Sequence changes in a nanobody modelled against serine O-acetyltransferase

The target was serine O-acetyltransferase from Bacillota.

Target sequence: MSDLLIARARAALFEVIDPELGINIVDLGLVYDVQVNDDHATIKMTLTTPGCPLHDSIKNGVKSRLMLIDGINHVTVNLVWEPAWTPANMSSRALEKLS

Starting nanobody, numbered sequentially rather than by an antibody scheme: QVKLQESGGGLVQPGESLTLSCAVSVRISRAIELGWYRQAPGKQREMVASIFGSRLTNYLDSVKGRFTVSRDNTKNTVKLQMNSLKPEDTAIYYCNAIRYTPGGGEEYWGQGTQVTVSS

A model of the two together, with the target as the first chain:
Amino acid sequence: MSDLLIARARAALFEVIDPELGINIVDLGLVYDVQVNDDHATIKMTLTTPGCPLHDSIKNGVKSRLMLIDGINHVTVNLVWEPAWTPANMSSRALEKLS
Amino acid sequence: QVKLQESGGGLVQPGESLTLSCAVSVRISRAIELGWYRQAPGKQREMVASIFGSRLTNYLDSVKGRFTVSRDNTKNTVKLQMNSLKPEDTAIYYCNAIRYTPGGGEEYWGQGTQVTVSS
């Protein structure tokens, strides 16, 4: 059950777009961990720039997308700054879009 | 092999401006990170400014508000606008590029251009 909810959560995170780069946060390598315990999803993630004023927009996008998943009733987004994000975190799909 | 060639260095008075330019031998894509480093006599090389994509910039704290990095992908150049220059900005300035690919990145350096701000 939790493996299915984790898979659904990751799929939903592909819908969350970083407005600076126009690429979803999974392909940007911003998502460090996804856990679901009972009905509570916990997302460990970072952003491309510390202190970016778009923190709340991206966090709220994550929360709202995950709250749509049947079986998830609570969402915690833990923003971390270690390890710092670099462009090396990006998937090949993301790098191709920037090429 | 990416080749980088700096230009625009010189001798200036405090408070004046200079623009450094770096010609890049390959097409500049948004997957290339471009930047400027400097090394003063007796000091370690330090990052001055970098740009990834169109607007993800980083600056050394002591140059924020005075220096601006920009890229022109049509001319395959990266520029550093240096305003309000101080004697402390005297250094050799190096162009740097990192080409990101799946599985890593390749780093390239220019030969450097001297900037001297008289005291």

All structures and binding outcomes here were computed by a structure prediction model, and none was measured in an assay.

1. The first variant was R27F/S29Q/A31P/P102T. In the binder's CDR1, R27 grazed target S99, S29 packed against it, and A31 brushed target L95, L98 and S99. P102, in CDR3, rested on target S92 and L95. The modelled interface was essentially unchanged, and the starting design remained the parent sequence. P31 packed on target L95 and S99, and T102 hydrogen-bonded to the backbone of target M90 and S92. These gains may have been offset by losses, including binder R30's hold on target L98.

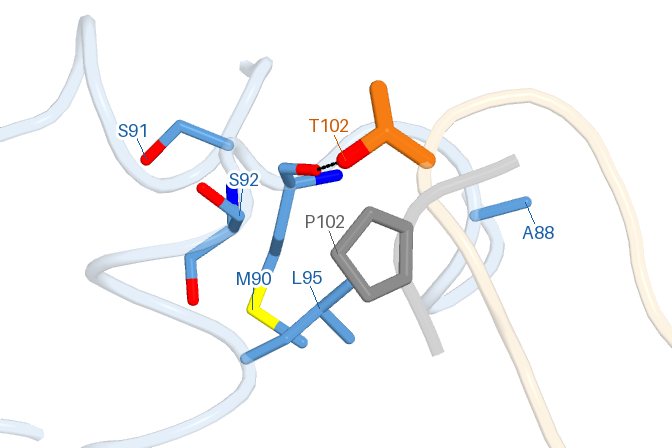
P102T beside target M90, S92 and L95, with the old side chain gray, the new one orange and target residues blue. In every panel, a dashed line is a polar contact in that particular model; some don't hold up in repeat predictions, and the text doesn't count them.

2. R27H/S29M/R30L/L56Y again altered the binder residues beside target S99. It also replaced R30, which packed on target L98 and shared a backbone hydrogen bond with it, and CDR2's L56, which lay against target L21 and T48. The modelled interface deteriorated, and the variant was dropped. No reliable pose emerged, so no single change could be blamed.

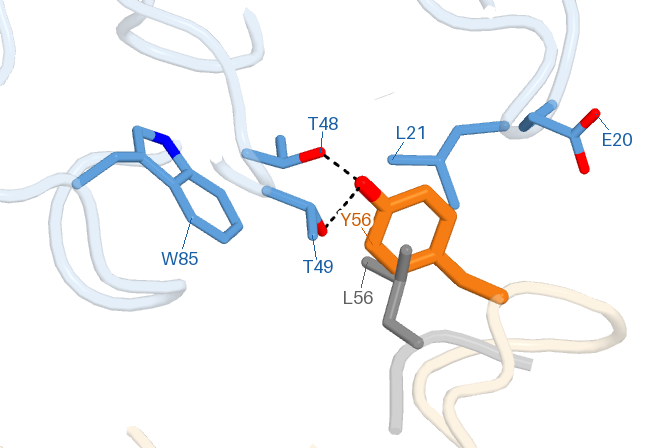
L56Y near target L21, T48 and W85.

3. T101W enlarged a CDR3 residue that only skimmed target L95. This improved the modelled interface, and the variant became the parent sequence. The tryptophan touched target A88 and L95 only lightly, while binder F52 lost its packing on target W85, so the contacts did not explain the gain.

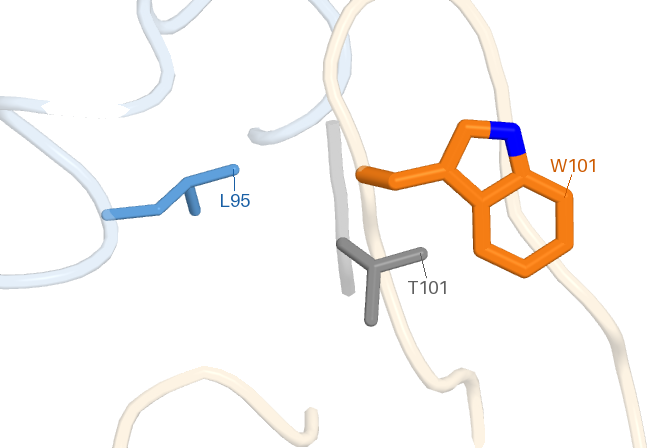
T101W beside target L95.

4. F52W/Y100I changed two aromatic binder residues: F52 of CDR2, seated on target P87, M90 and L98, and Y100 of CDR3, on target P87 and A88. The modelled interface deteriorated sharply, leaving no dependable pose, and the pair was discarded. Tryptophan may have been too bulky for the hydrophobic patch, or isoleucine a poor substitute for a flat ring against proline.

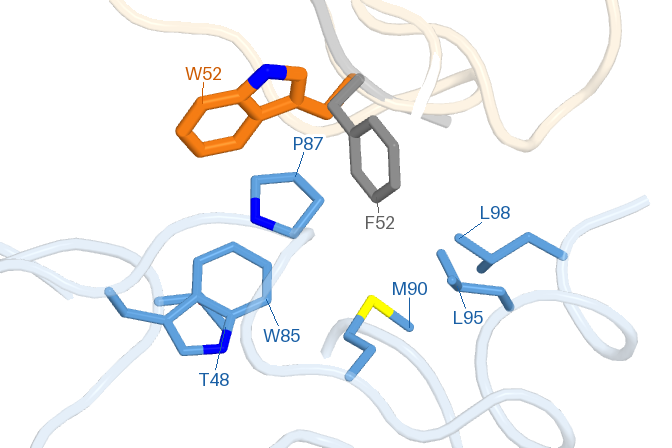
F52W, laid onto the parent pose, with target W85, P87, M90 and L98.

5. Y100F/W101S removed the hydroxyl from the ring on target P87 and A88 and shrank the tryptophan that brushed target A88 and L95. A large deterioration of the modelled interface followed, and the parent sequence was retained. The binder could not be placed with confidence, leaving no contacts from which to infer a cause.

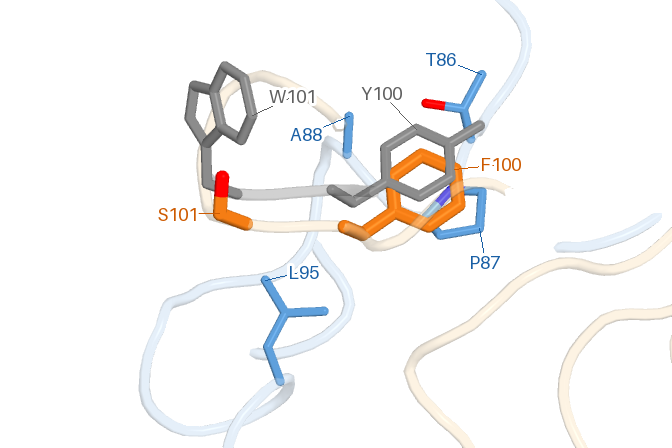
Y100F/W101S near target P87, A88 and L95.

6. A31N/L56Y replaced a CDR1 alanine in slight contact with target L95 and a CDR2 leucine that by now packed on target W85. The modelled interface improved, and both changes were carried forward. The pose shifted, with N31 packing on target L98 and S99, and Y56 hydrogen-bonding to target D18 while lying against D18, L21, T48 and W85. Binder R30 gained a hydrogen bond to the backbone of target L21, and binder E33 and F52 gained packing on target P87 and W85 respectively, although binder G103 lost a backbone bond to target A88. Tyrosine plausibly suited a site with both nonpolar surface and a carboxylate, but the credit belonged to the pair.

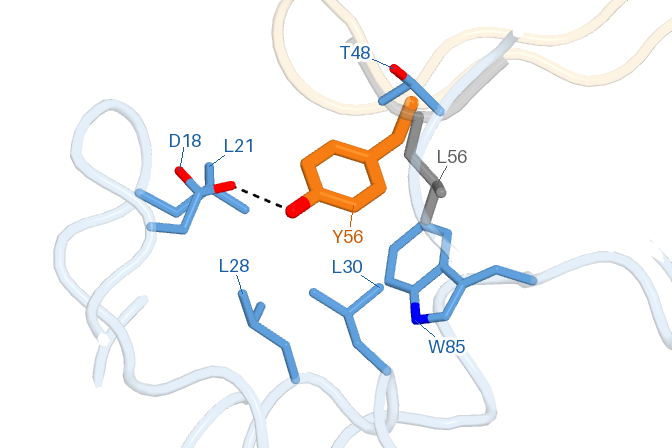
L56Y, with the old binder laid onto the new pose, among target D18, L21, T48 and W85.

7. R30L/S54E/Y56L/W101T reverted binder positions 56 and 101, the first anchored at target D18 and the second grazing target L95 and S99. It also replaced R30, which bridged target L21 and L98, and CDR2's S54, hydrogen-bonded to target E20 through backbone and side chain. The modelled interface deteriorated greatly, and the variant was set aside. There was no credible pose, perhaps because several polar anchors were removed together.

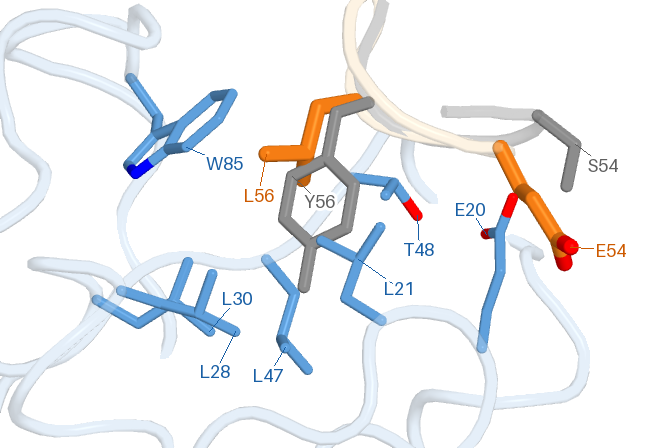
Y56L/S54E, laid onto the parent pose, near target E20, L21 and W85.

8. G105E put an acidic side chain on a CDR3 glycine that had no consistent target contact. The modelled interface improved, and the change entered the parent sequence. E105 did no more than brush target A88. Replacing glycine may have restrained the loop, though the contacts offered no direct explanation.

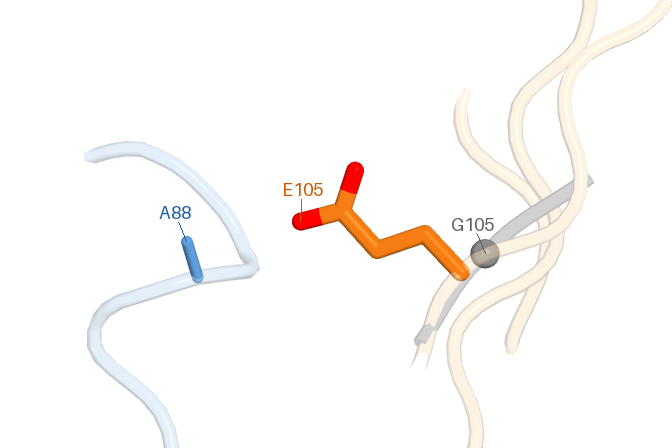
G105E beside target A88.

9. R30S/N58R/P102R/G104E altered R30, on target L21 and L98; CDR2's N58, hydrogen-bonded to the backbone of target W85; P102, on target S92 and L95; and G104, which had no stable contact. The modelled interface deteriorated severely, and nothing was kept. With no trustworthy pose, the loss of hydrogen bonds could not be distinguished from the loss of proline's rigidity.

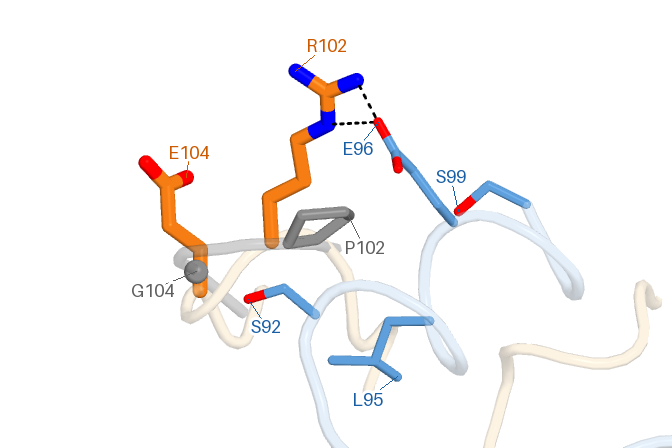
P102R/G104E near target S92, L95 and E96.

10. W101S was next made alone, removing an indole that now packed on target S99. The modelled interface held about level, and the parent sequence kept its tryptophan. Serine made only glancing contact with target L95 and S99, which suggested that bulk at this position contributed little in the shifted pose.

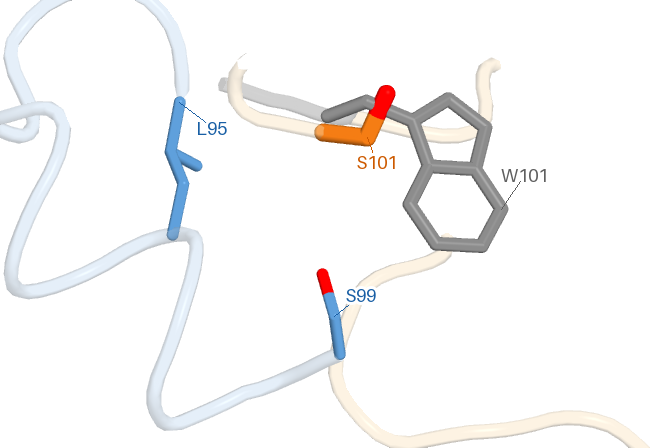
W101S beside target L95 and S99.

11. F52M exchanged the ring lying on target W85, P87, M90 and L98 for a flexible hydrophobic chain. Deterioration of the modelled interface was severe, and phenylalanine stayed. No convincing pose was found. Hydrophobicity alone was evidently insufficient, and together with variant 4 this suggested that the patch favored a rigid ring of phenylalanine's size.

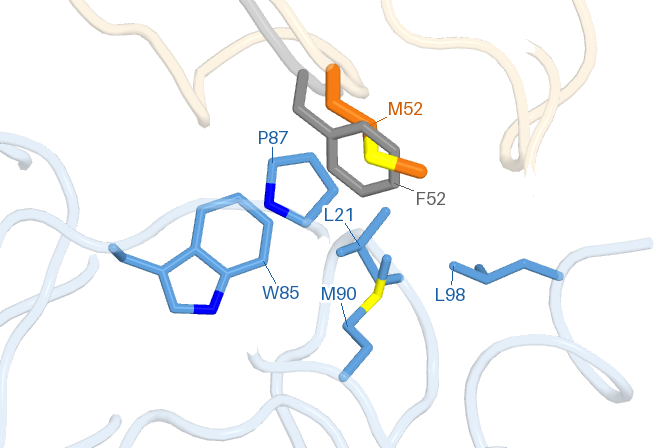
F52M among target W85, P87, M90 and L98.

12. S29P/Y100F/W101S/G104D combined changes to Y100, on target P87 and A88, and W101, on target S99, with changes at two binder positions lacking steady contacts. The modelled interface improved, and all four were adopted. F100 preserved the tyrosine's packing, S101 skimmed target L95 and S99, and neither P29 nor D104 engaged the target. Loop stiffening was a possible but untested reason. Y100F/W101S had fared badly in variant 5, so its effect apparently depended on the surrounding sequence.

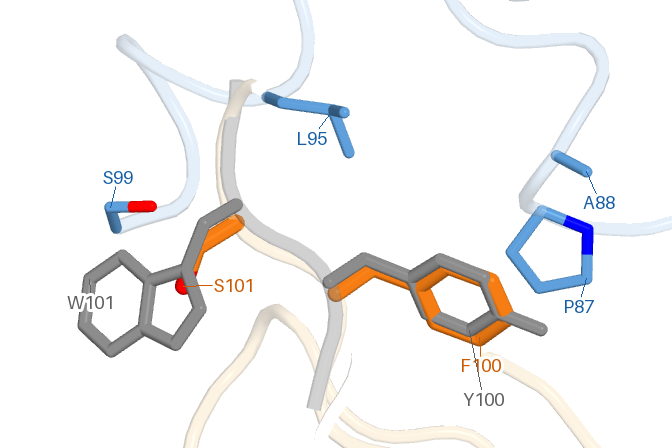
Y100F/W101S near target P87, A88, L95 and S99.

13. Y56R replaced the tyrosine that hydrogen-bonded to target D18 and packed on D18, L21 and W85. The modelled interface deteriorated markedly, and the change was rejected. Arginine formed salt bridges with target D18 and E20, hydrogen-bonded to T48 and packed on L21 and T48, but it left W85. Nearby, binder R55 lost its packing on target C52, binder T57 its hydrogen bond to target T49, and binder N58 its bond to the target W85 backbone. Charge pairing seemingly could not replace a ring that helped seat the whole loop.

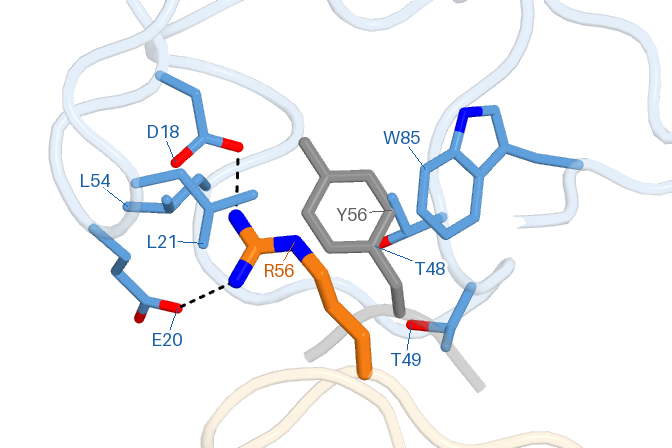
Y56R among target D18, E20, L21, T48 and W85.

14. G53V added a branched side chain to a CDR2 glycine that just reached target E20. The result was a steep deterioration of the modelled interface, and glycine was retained. Valine packed on target E20 and L21, but binder Y56 lost its packing on target D18 and binder T57 its bond to target T49. The added bulk probably displaced the loop or strained its backbone.

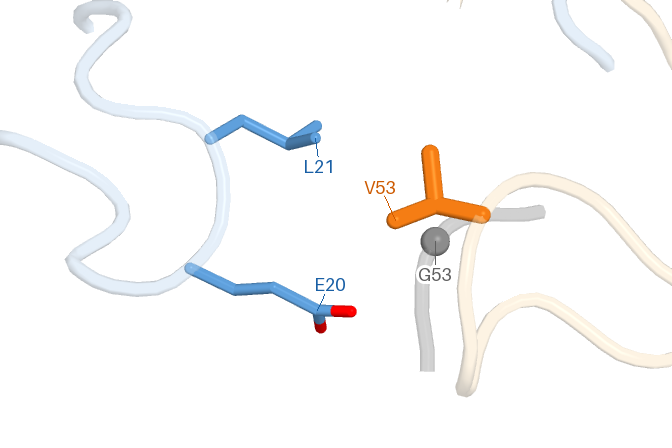
G53V beside target E20 and L21.

15. R30Y/G53S/S54D/R55I changed R30, on target L21 and L98, and three consecutive CDR2 residues facing target E20. Of these, G53 grazed it, S54 hydrogen-bonded to it, and R55 formed a salt bridge with it while packing on target C52 and L54. The modelled interface deteriorated heavily, with no reliable pose, and the parent sequence stood. Removing a positive charge and adding a negative one beside a glutamate may have contributed, but these effects were not isolated.

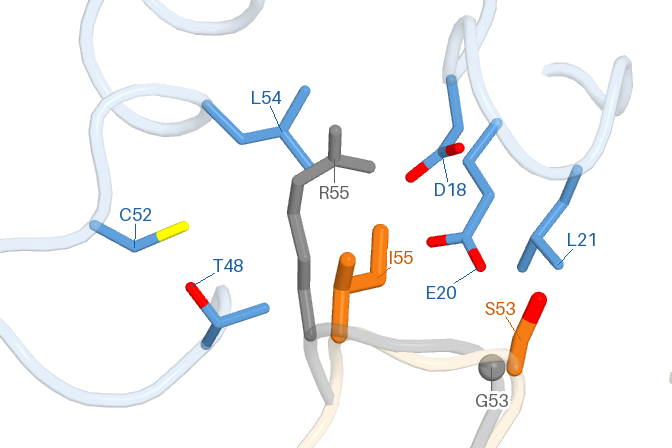
R55I/G53S, laid onto the parent pose, near target E20, C52 and L54.

16. N31E/S54I replaced the asparagine packed on target L98 and the serine bonded to target E20. Here the modelled interface deteriorated sharply, and both changes were dropped. The pose was too uncertain to interpret. A charge beside leucine or a branched residue in the CDR2 turn could each have been responsible.

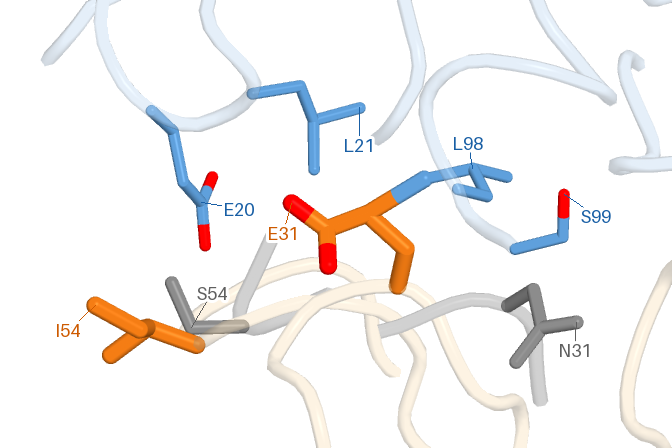
N31E/S54I near target E20 and L98.

17. Y56I substituted an aliphatic side chain for the ring on target D18, L21 and W85. The modelled interface deteriorated, though less than with arginine, and tyrosine was kept. Isoleucine packed on target E20, L21, T48 and W85 but could not hydrogen-bond to D18, and binder R55, T57 and N58 lost the same contacts as in variant 13. Nonpolar packing thus appeared to supply only part of what tyrosine offered.

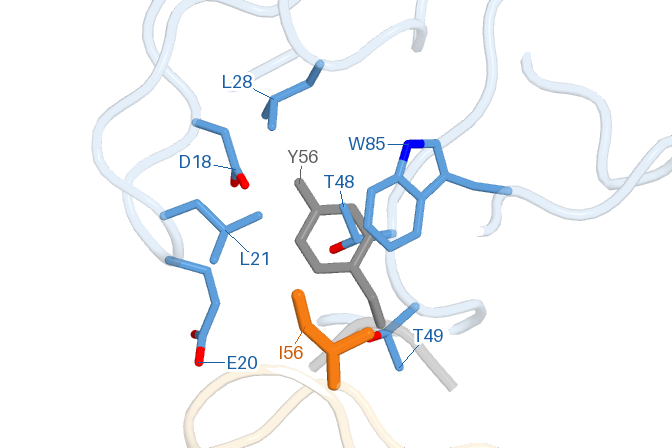
Y56I among target D18, E20, L21, T48 and W85.

18. N31V made the CDR1 residue on target L98 hydrophobic. The modelled interface deteriorated greatly, and asparagine remained. Valine still packed on target L98, while binder P102 exchanged its contact with target E96 for one with S92. These small differences did not account for so large a loss, although branching near the backbone may have disfavored the loop's conformation.

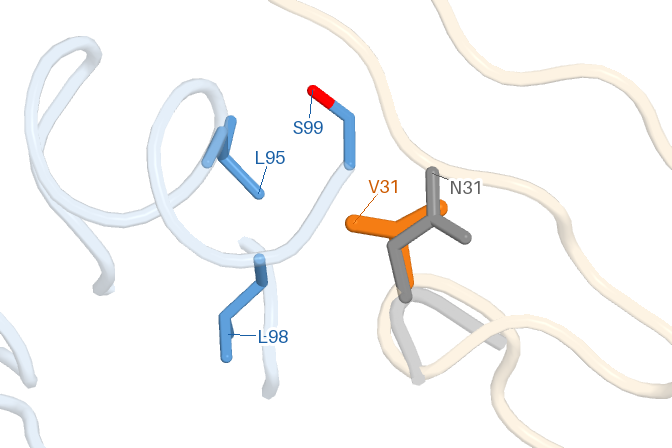
N31V near target L95, L98 and S99.

19. S54E, made alone, replaced the serine whose backbone and hydroxyl both bonded to target E20. The modelled interface showed no appreciable change, and the parent sequence was left as it was. E54 kept only the backbone bond, implying that the hydroxyl was dispensable and that this change alone was unlikely to explain variant 7.

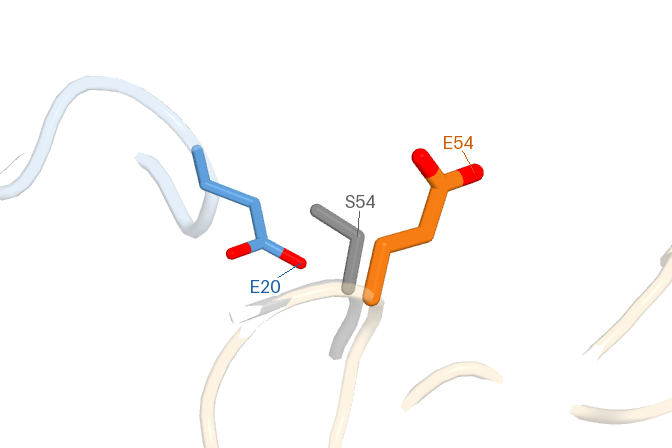
S54E beside target E20.

The best design was variant 12, which differed from the start by S29P/A31N/L56Y/Y100F/T101S/G104D/G105E. Its modelled interface was greatly improved, although predicted with only moderate confidence.

Final sequence: QVKLQESGGGLVQPGESLTLSCAVSVRIPRNIELGWYRQAPGKQREMVASIFGSRYTNYLDSVKGRFTVSRDNTKNTVKLQMNSLKPEDTAIYYCNAIRFSPGDEEEYWGQGTQVTVSS

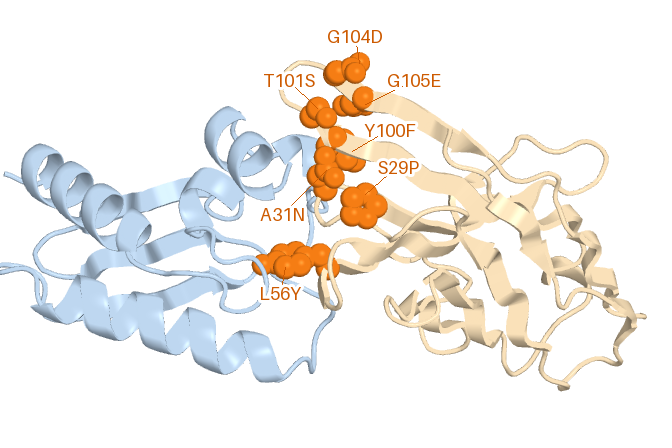
The final complex, with the target pale blue, the binder pale orange and side chains that differ from the start as orange spheres.

The predictions favored a binder whose CDR2 carried much of the interface. They preferred phenylalanine at binder position 52, on target W85, P87, M90 and L98, and tyrosine at 56, combining packing on target L21 and W85 with a hydrogen bond to D18. Glycine suited position 53, whereas 54 accepted serine or glutamate. Binder R55, T57 and N58 supplied polar contacts to target E20, T49 and W85, though none was tested alone.

In CDR1, the predictions favored asparagine at 31 against target L98. Binder E33 packed on target P87, and R30 linked target L21 and L98; every variant replacing R30 deteriorated, but always alongside other changes. In CDR3, the best design placed an aromatic ring at 100 on target P87 and A88, proline at 102 on target L95 and E96, and glutamate at the peripheral position 105, while 101 tolerated a large or small residue. The changes to avoid, by prediction, were methionine at 52, valine at 31 or 53, and arginine or isoleucine at 56. New contacts at one residue did not compensate when its CDR2 neighbours lost theirs.